Side-chain substitutions in a minibinder against a Robiginitomaculum Hsp90 ATPase activator homologue

The site posed a problem of mixed chemistry: a binder had to cover a glycine-containing helical face and nearby aromatic rings while accommodating the charged and polar groups around them. The target was the Activator of Hsp90 ATPase homologue 1/2-like C-terminal domain-containing protein from Robiginitomaculum sp. All structures and binding effects described here came from prediction, not laboratory measurement.

Target sequence: MDNYTAVINTDKSPKDAFIVVSQDIGSWWSEFEGSLNKLGDEAIFSFKPNPTTWTFRVTGYEEQRYFELACVKANHPHEGLPATIREEWLGTKLIFEIEPDGDGSKITLTHKGLVPRLDCYEVCVGGWDHFFKNSLKNYLDSRRG

Starting binder, 93 residues: SKEREAFRKLAAEIREARAELRSAFRRNDPREEFYAYAQFIRLFRQMRKLSGRNRRRIFALFEQAIAFLRERFRRNPDNQLAKHFLRLLRRNR

This is the structural model for those sequences.
């Protein structure tokens, strides 16, 4: 119902912001293996030392404006964690919307399906508040282009 | 017994999470910090299902982690992860 959402502003153009969000996501959020260059691409995200990995599929790709990832698999190498906790992200989506803001951009993240009733909600909010609001923002601010 | 086994497992997991947190602080790695904090919240929720002496004994293990978080935040008040998780732990006492 109330999906996690967050907004940052940057002086980077929508073109540059899109590249950072979509192609540099390993630098500000999670390492990945695979490709994120077009609709249907899949990547396996590792948030080490967490042994769980997640497979995301590109389900929205509009240069300079829109980037969407759907979680299609959660890979757990070992028994020991409840399946509900490990799988709460399955079927959820990471939705990045980019709008011009003067010469810069406004970037909105919506994590569709990350809602208060989930067991992971408060933890994931803390993660997004750090990695999206701080890490991505700082990464954008440190760039010269 | 099941209760004794559950207690031992939870205590072991909390000790492991504390070690991971210390490693994350030493390496200054926010992904490791986040993982350790996430584990603490999960384990704290399991502890709240215990009662009496067992809950108090497990909570003592959390006190050491809370002290590490408090010191981390004192040294770097801009650490948003430490700030967030201290707030969560305080709210859930």
């Amino acid at each position: 119902m109330d999906n996690y959402t967050a907004v940052i502003n940057t002086d980077k153009s929508p073109k540059d912001a899109f590249i950072v969000v979509s192609q540099d996501i390993g630098s500000w959020w999670s390492e990945f293996e695979g490709s994120l260059n077009k609709l249907g691409d899949e990547a396996i995200f590792s948030f080490k030392p967490n042994p769980t990995t997640w497979t995301f599929r590109v389900t929205g790709y509009e240069e300079q404006r829109y980037f969407e990832l759907a979680c299609v698999k959660a890979n757990h190498p070992h028994e020991g964690l409840p399946a509900t906790i490990r799988e709460e992200w399955l079927g959820t989506k990471l939705i990045f919307e980019i709008e011009p803001d003067g010469d810069g951009s406004k970037i909105t993240l919506t994590h569709k399906g990350l809602v208060p009733r989930l067991d992971c909600y408060e933890v994931c909010v803390g993660g997004w508040d750090h990695f999206f609001k701080n890490s991505l923002k700082n990464y954008l601010d440190s760039r010269r282009g | 017994s099941k209760e004794r086994e559950a207690f031992r497992k939870l205590a072991a997991e909390i000790r492991e999470a504390r070690a991971e947190l210390r490693s994350a602080f030493r390496r200054n790695d926010p992904r490791e910090e986040f993982y350790a904090y996430a584990q603490f919240i999960r384990l704290f929720r399991q502890m709240r299902k215990l009662s009496g002496r067992n809950r108090r004994r497990i909570f003592a293990l959390f006190e050491q982690a809370i002290a590490f978080l408090r010191e981390r935040f004192r040294r770097n008040p801009d650490n948003q992860l430490a700030k967030h998780f201290l707030r969560l732990l305080r709210r859930n006492r």

The starting binder, which served as the first running best, presented its second and fourth helices to the target's helical stretch around Glu122 to Phe131, strand residue Phe47 and the adjoining loop. Every substitution below was in the binder.

Design 1. F34D replaced a helix 2 phenylalanine that lay against target Phe47, Val123, Gly127 and Phe131. Relative to the running best, the predicted binding outcome was a wash, and the substitution was not kept. The binder took a different pose, with Asp34 forming a salt bridge to target Arg57. The tie therefore did not show that aspartate suited the original hydrophobic patch.

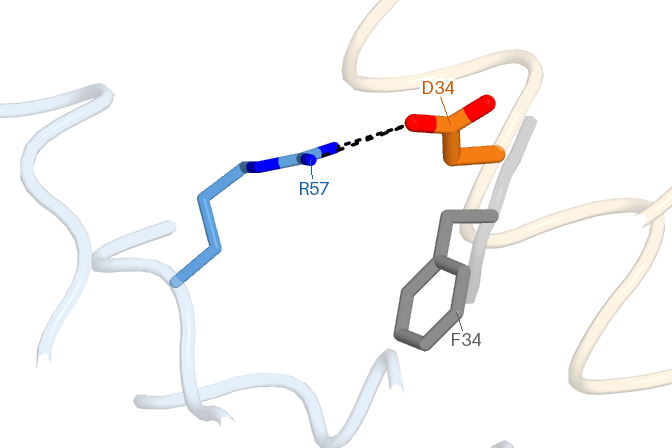
F34D beside target Arg57, with the old binder laid onto the new pose; close-ups show old side chains in gray, new ones in orange and target residues in blue. Dashes in these pictures mark polar contacts in a single prediction; the text counts only contacts that most of the models share.

Design 2. L81H changed the helix 4 leucine that rested against target His130. Predicted binding moved sharply downward. The model could not place the binder with confidence, so new contacts were unknown. A more polar, flat imidazole may have been a poor replacement for leucine's nonpolar surface.

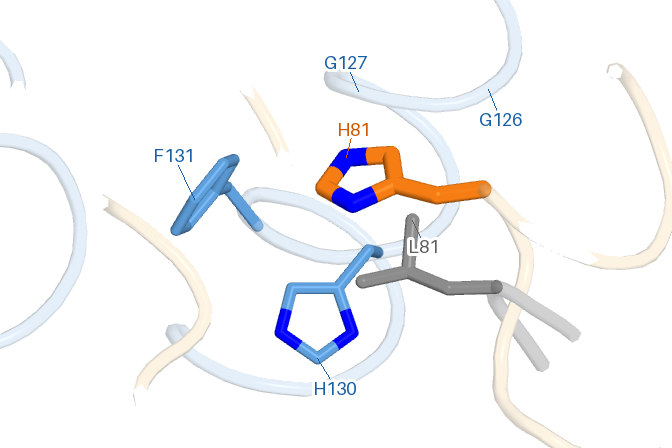
L81H with target Gly126, Gly127, His130 and Phe131.

Design 3. R31N shortened a helix 2 arginine lying against target Phe47 and Phe131, while R91Y removed a helix 4 salt bridge to target Glu122. Introduced into the running best, the pair produced a large loss in predicted binding. No reliable pose emerged. Lost reach at position 31 or lost charge at 91 could have been responsible.

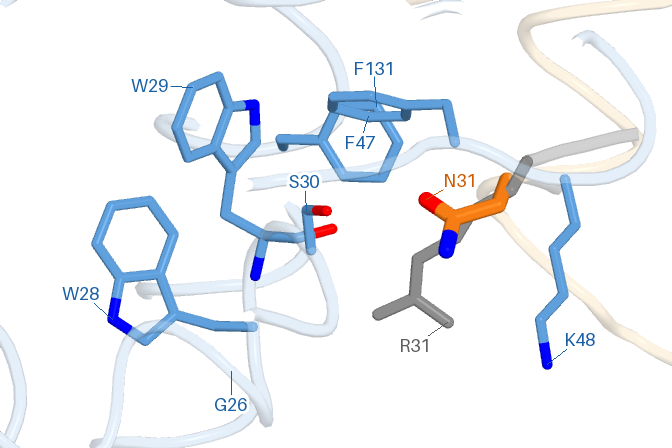
R31N with target Trp29, Phe47, Lys48, Phe131 and their neighbors.

Design 4. F34Q put a neutral amide in place of the ring contacting target Phe47, Val123, Gly127 and Phe131. The predicted outcome against the running best was a large loss. The binder's placement was uncertain. Glutamine probably could not reproduce the ring's broad nonpolar contact, and it lacked the charge that aspartate had used in another pose.

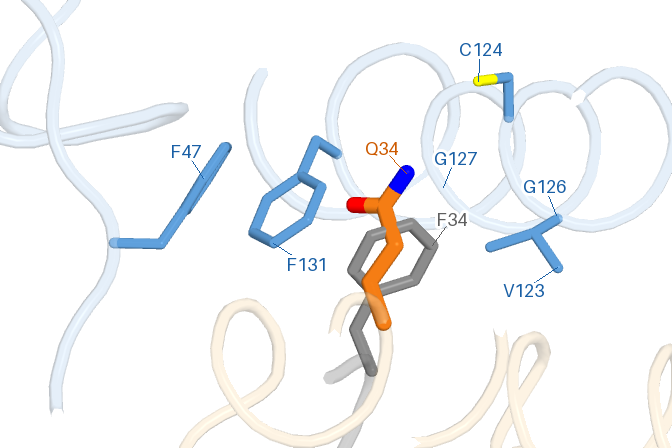
F34Q with target Phe47, Val123, Gly127, Phe131 and their neighbors.

Design 5. R31Q and F34S changed both helix 2 residues that touched target Phe47 and Phe131. The direction of predicted binding was steeply downward. No dependable complex was modelled. Smaller polar side chains plausibly left the target's rings uncovered, though neither substitution could be blamed individually.

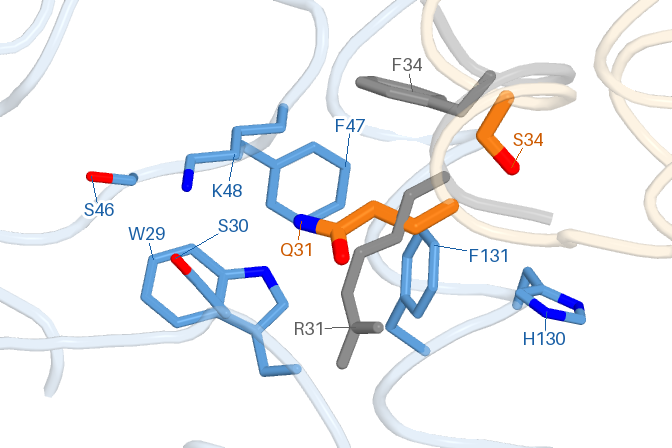
R31Q and F34S laid onto the earlier pose, with target Trp29, Phe47, His130 and Phe131 among the residues drawn.

Design 6. E32L replaced a helix 2 glutamate touching target Pro49, and F34M replaced the ring on the Phe47 and Phe131 patch. Together they produced a loss in predicted binding. The pose was unresolved. Methionine kept nonpolar character without the flat, rigid shape, which may have mattered, but its effect was confounded with that of Leu32.

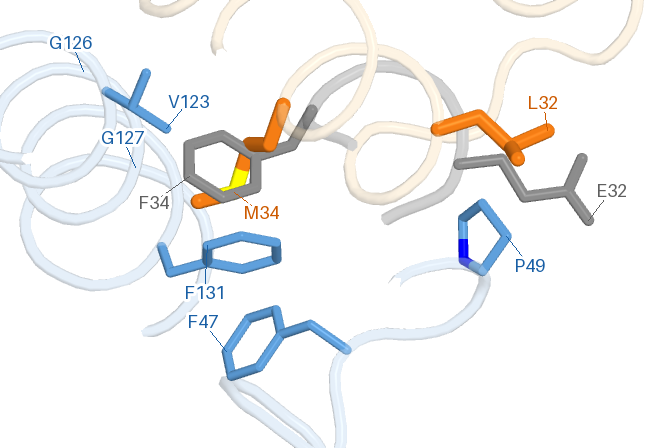
F34M and E32L with target Phe47, Pro49, Val123, Gly127 and Phe131.

Design 7. F34E introduced a carboxylate where phenylalanine had met target Phe47, Val123, Gly127 and Phe131. Compared with the running best, the predicted result was a loss. No trustworthy pose was found. Burying a charge on this patch would likely be costly, although the contacts did not explain why glutamate fared worse than aspartate.

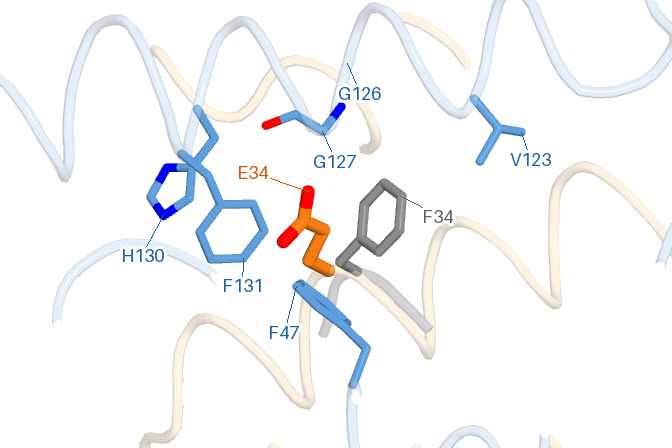
F34E laid onto the earlier pose, with target Phe47, Val123, Gly127, Phe131 and their neighbors.

Design 8. F34N removed the same ring, and Y35W enlarged the adjacent tyrosine, which lay along target Pro49, Asn50 and Pro51. Predicted binding went far downward. The model settled on no clear arrangement. Losing Phe34 could have sufficed, so tryptophan's own effect remained unknown.

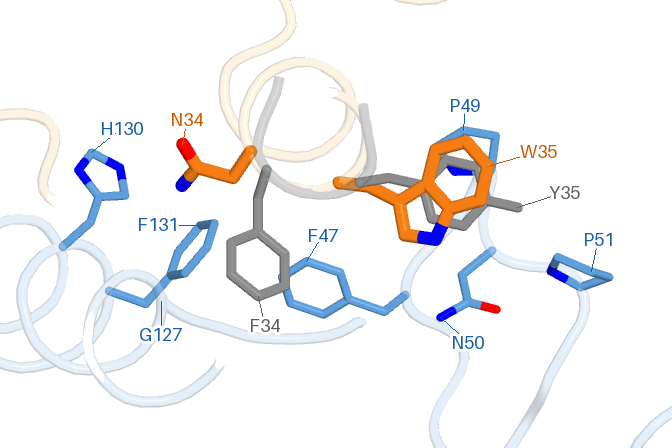
Y35W and F34N laid onto the earlier pose, with target Phe47, Pro49, Asn50, Pro51 and Phe131 among the residues drawn.

Design 9. L81N exchanged the leucine against target His130 for a similarly sized amide. In the running best, it produced a large predicted loss of binding. The docking was again uncertain. Taken with L81H, this suggested that the position needed a nonpolar side chain, or leucine's strong helix preference.

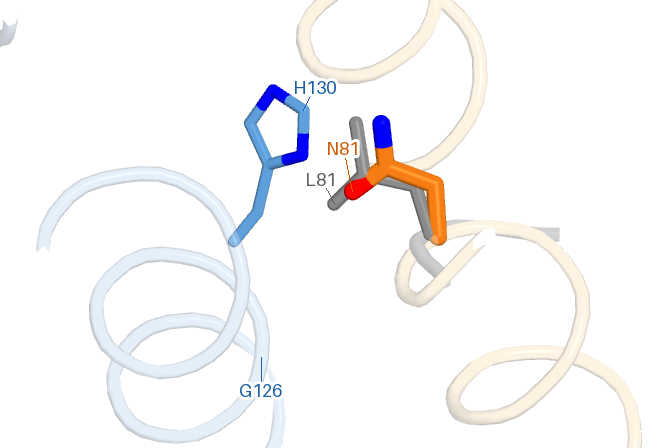
L81N with target Gly126 and His130.

Design 10. R31L placed a branched hydrocarbon where arginine had contacted target Phe47 and Phe131. The predicted binding outcome, set against the running best, was a large loss. No credible pose resulted. Hydrophobicity alone seemed insufficient: arginine offers length and a flat cationic group that can pair with aromatic rings, a combination also absent from the asparagine and glutamine variants.

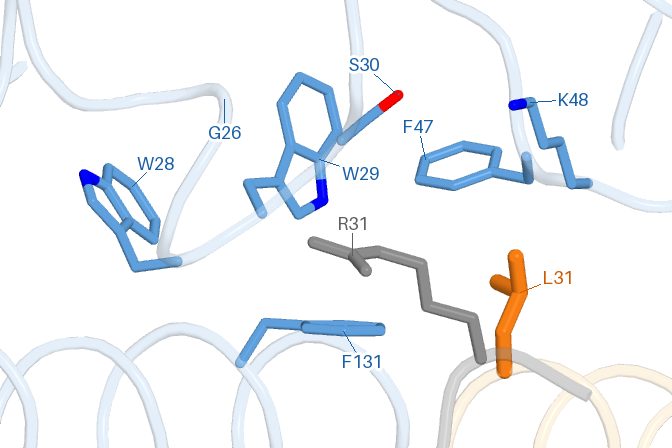
R31L with target Trp29, Phe47, Lys48, Phe131 and their neighbors.

Design 11. E32A trimmed the glutamate beside target Pro49. H84E replaced a helix 4 histidine that sat over target Gly126 and hydrogen-bonded to the backbone of Glu122 and Gly126. The predicted direction was strongly downward. The complex could not be modelled reliably. Glutamate cannot normally donate hydrogen bonds and may have been repelled by target Glu122 and Asp129, but it was not tested alone.

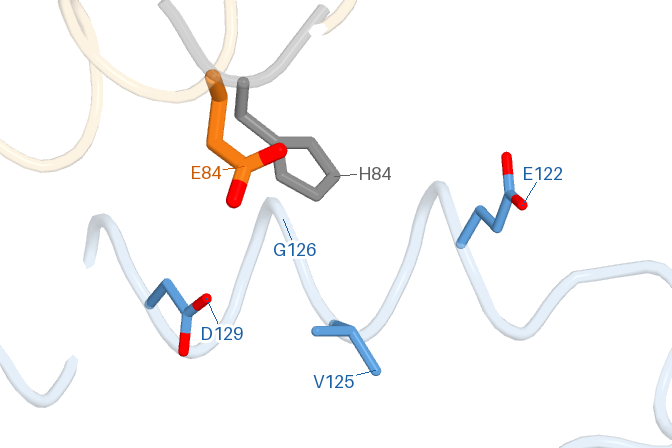
H84E with target Glu122, Val125, Gly126 and Asp129.

Design 12. E33Q neutralized a helix 2 glutamate that had no consistent target contact. The substitution produced a large gain in predicted binding and became the running best. Gln33 lay against target His130. Backbone hydrogen bonds appeared from binder Pro30 to His130 and from binder Asp78 to target Asn134, and binder Arg31 reached target Trp29. Binder Glu32 and Tyr35 drew away from the target's Pro49 to Pro51 segment. Removing the charge may have let helix 2 settle closer to His130, on a face that also carried acidic Asp129.

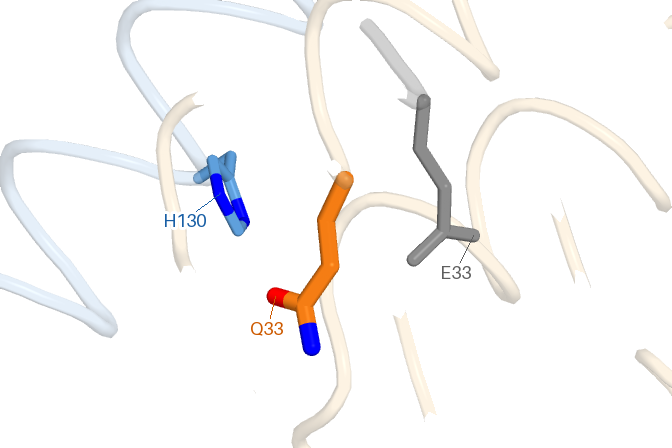
E33Q with target His130.

Design 13. Y35E replaced a tyrosine that by then only grazed target Asn50. With the running best as reference, the predicted outcome was a gain, and it was carried forward alongside E33Q. Glu35 contacted target Lys48 and Pro49. Binder Arg42 formed a salt bridge with target Glu79, and binder Ile41 met target Glu122, while the binder's Arg31 left Trp29 and its Gln80 left His130. An acid may have suited the lysine's surroundings better than an underused ring, although no salt bridge to Lys48 was seen.

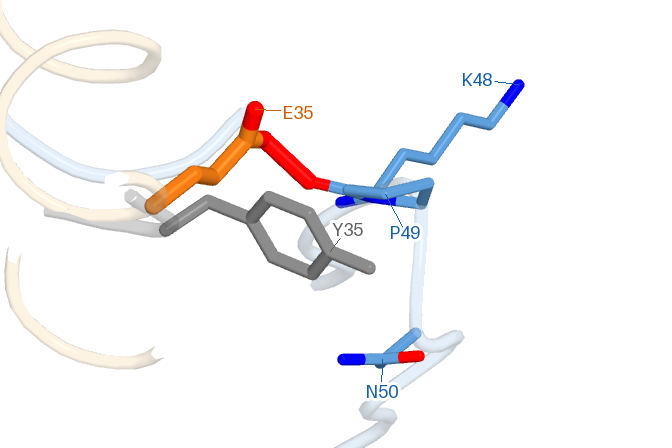
Y35E with target Lys48, Pro49 and Asn50.

Design 14. N79Q lengthened a loop residue that brushed target Asn134, and R91Y replaced an arginine then only marginally touching target Glu122. Predicted binding headed downward, and neither was retained. Gln79 just skimmed target His130 and Asn134, and Tyr91 found no steady partner. Binder Gln80 regained His130, but binder Ile41 lost Glu122. Removing positive charge near Glu122 may have hurt, consistent with design 3, though R91Y was never isolated.

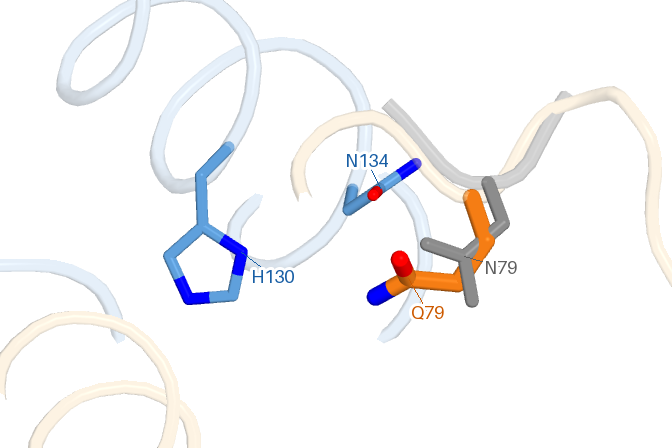
N79Q with target His130 and Asn134.

Design 15. I41V shortened a helix 2 residue touching target Glu122 and Val123, and R42A removed the salt bridge to target Glu79. Added to the running best, they produced a predicted gain in binding, and both were kept. Val41 preserved its predecessor's contacts, while Ala42 lay against the target's loop residues Gly80 and Leu81. Binder Tyr37 gained contact with Val123 and a hydrogen bond to the Glu122 backbone, and binder His84 reached target Val125. Less bulk probably allowed a closer approach that outweighed the lost salt bridge, with credit belonging to the pair.

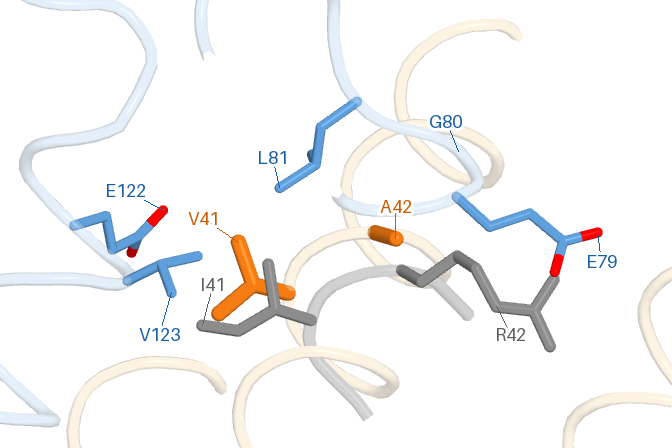
R42A and I41V with target Glu79, Gly80, Leu81, Glu122 and Val123.

Design 16. F34Y added a hydroxyl to the ring contacting target Val123, Gly127 and Phe131. Y37W replaced the tyrosine that covered target Val123 and Gly126 and bonded to the Glu122 backbone. The predicted outcome relative to the running best was a large loss, so both were dropped. Tyr34 touched target Phe47, Gly127 and Phe131 and hydrogen-bonded to the Val123 backbone. Trp37 kept the packing but lost the hydrogen bond. Binder Pro30 gained contacts, and the Glu122 salt bridge passed from binder Arg91 to Arg45, but Val41 lost Glu122 and Ala42 lost target Leu81. The larger side chains may together have disturbed the close fit.

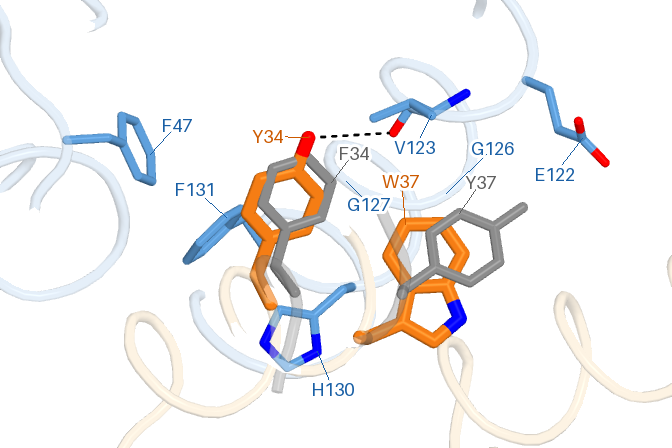
F34Y and Y37W with target Phe47, Glu122, Val123, Gly126, Gly127, His130 and Phe131.

Design 15 was the overall best, carrying E33Q, Y35E, I41V and R42A. Its interface was modelled with confidence, and its predicted binding was far better than that of the start.

Final binder: SKEREAFRKLAAEIREARAELRSAFRRNDPREQFEAYAQFVALFRQMRKLSGRNRRRIFALFEQAIAFLRERFRRNPDNQLAKHFLRLLRRNR

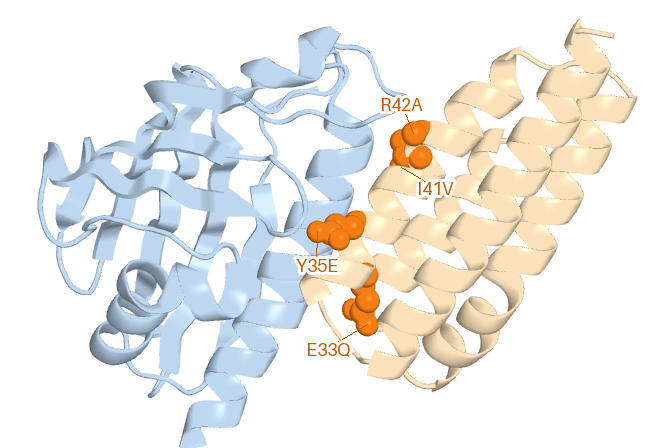
The final complex, with the target in pale blue, the binder in pale orange and side chains differing from the start as orange spheres.

The predictions favored phenylalanine at binder position 34 over target Val123, Gly127 and Phe131, with Arg31 against target Phe47 and Phe131. Target His130 was best served by nonpolar leucine at binder position 81 and neutral glutamine at 33. Binder Tyr37 and His84 supplied rings over target Gly126, with hydrogen bonds to the target's Glu122 backbone and Asp129, respectively, while binder Arg91 paired with Glu122. Backbone hydrogen bonds to target His130 and Asn134 added further support.

Toward the edges, the predictions favored the smaller pair Val41 and Ala42, and glutamate over tyrosine at binder position 35, although Glu35 was not among the final contacts. They argued against polar replacements for the binder's Phe34 or Leu81 in this pose, leucine at 31 and an acid at 33. With less certainty, because these changes came in pairs, they also disfavored glutamate at 84, tyrosine at 91, and enlarging the rings at 34 and 37 together.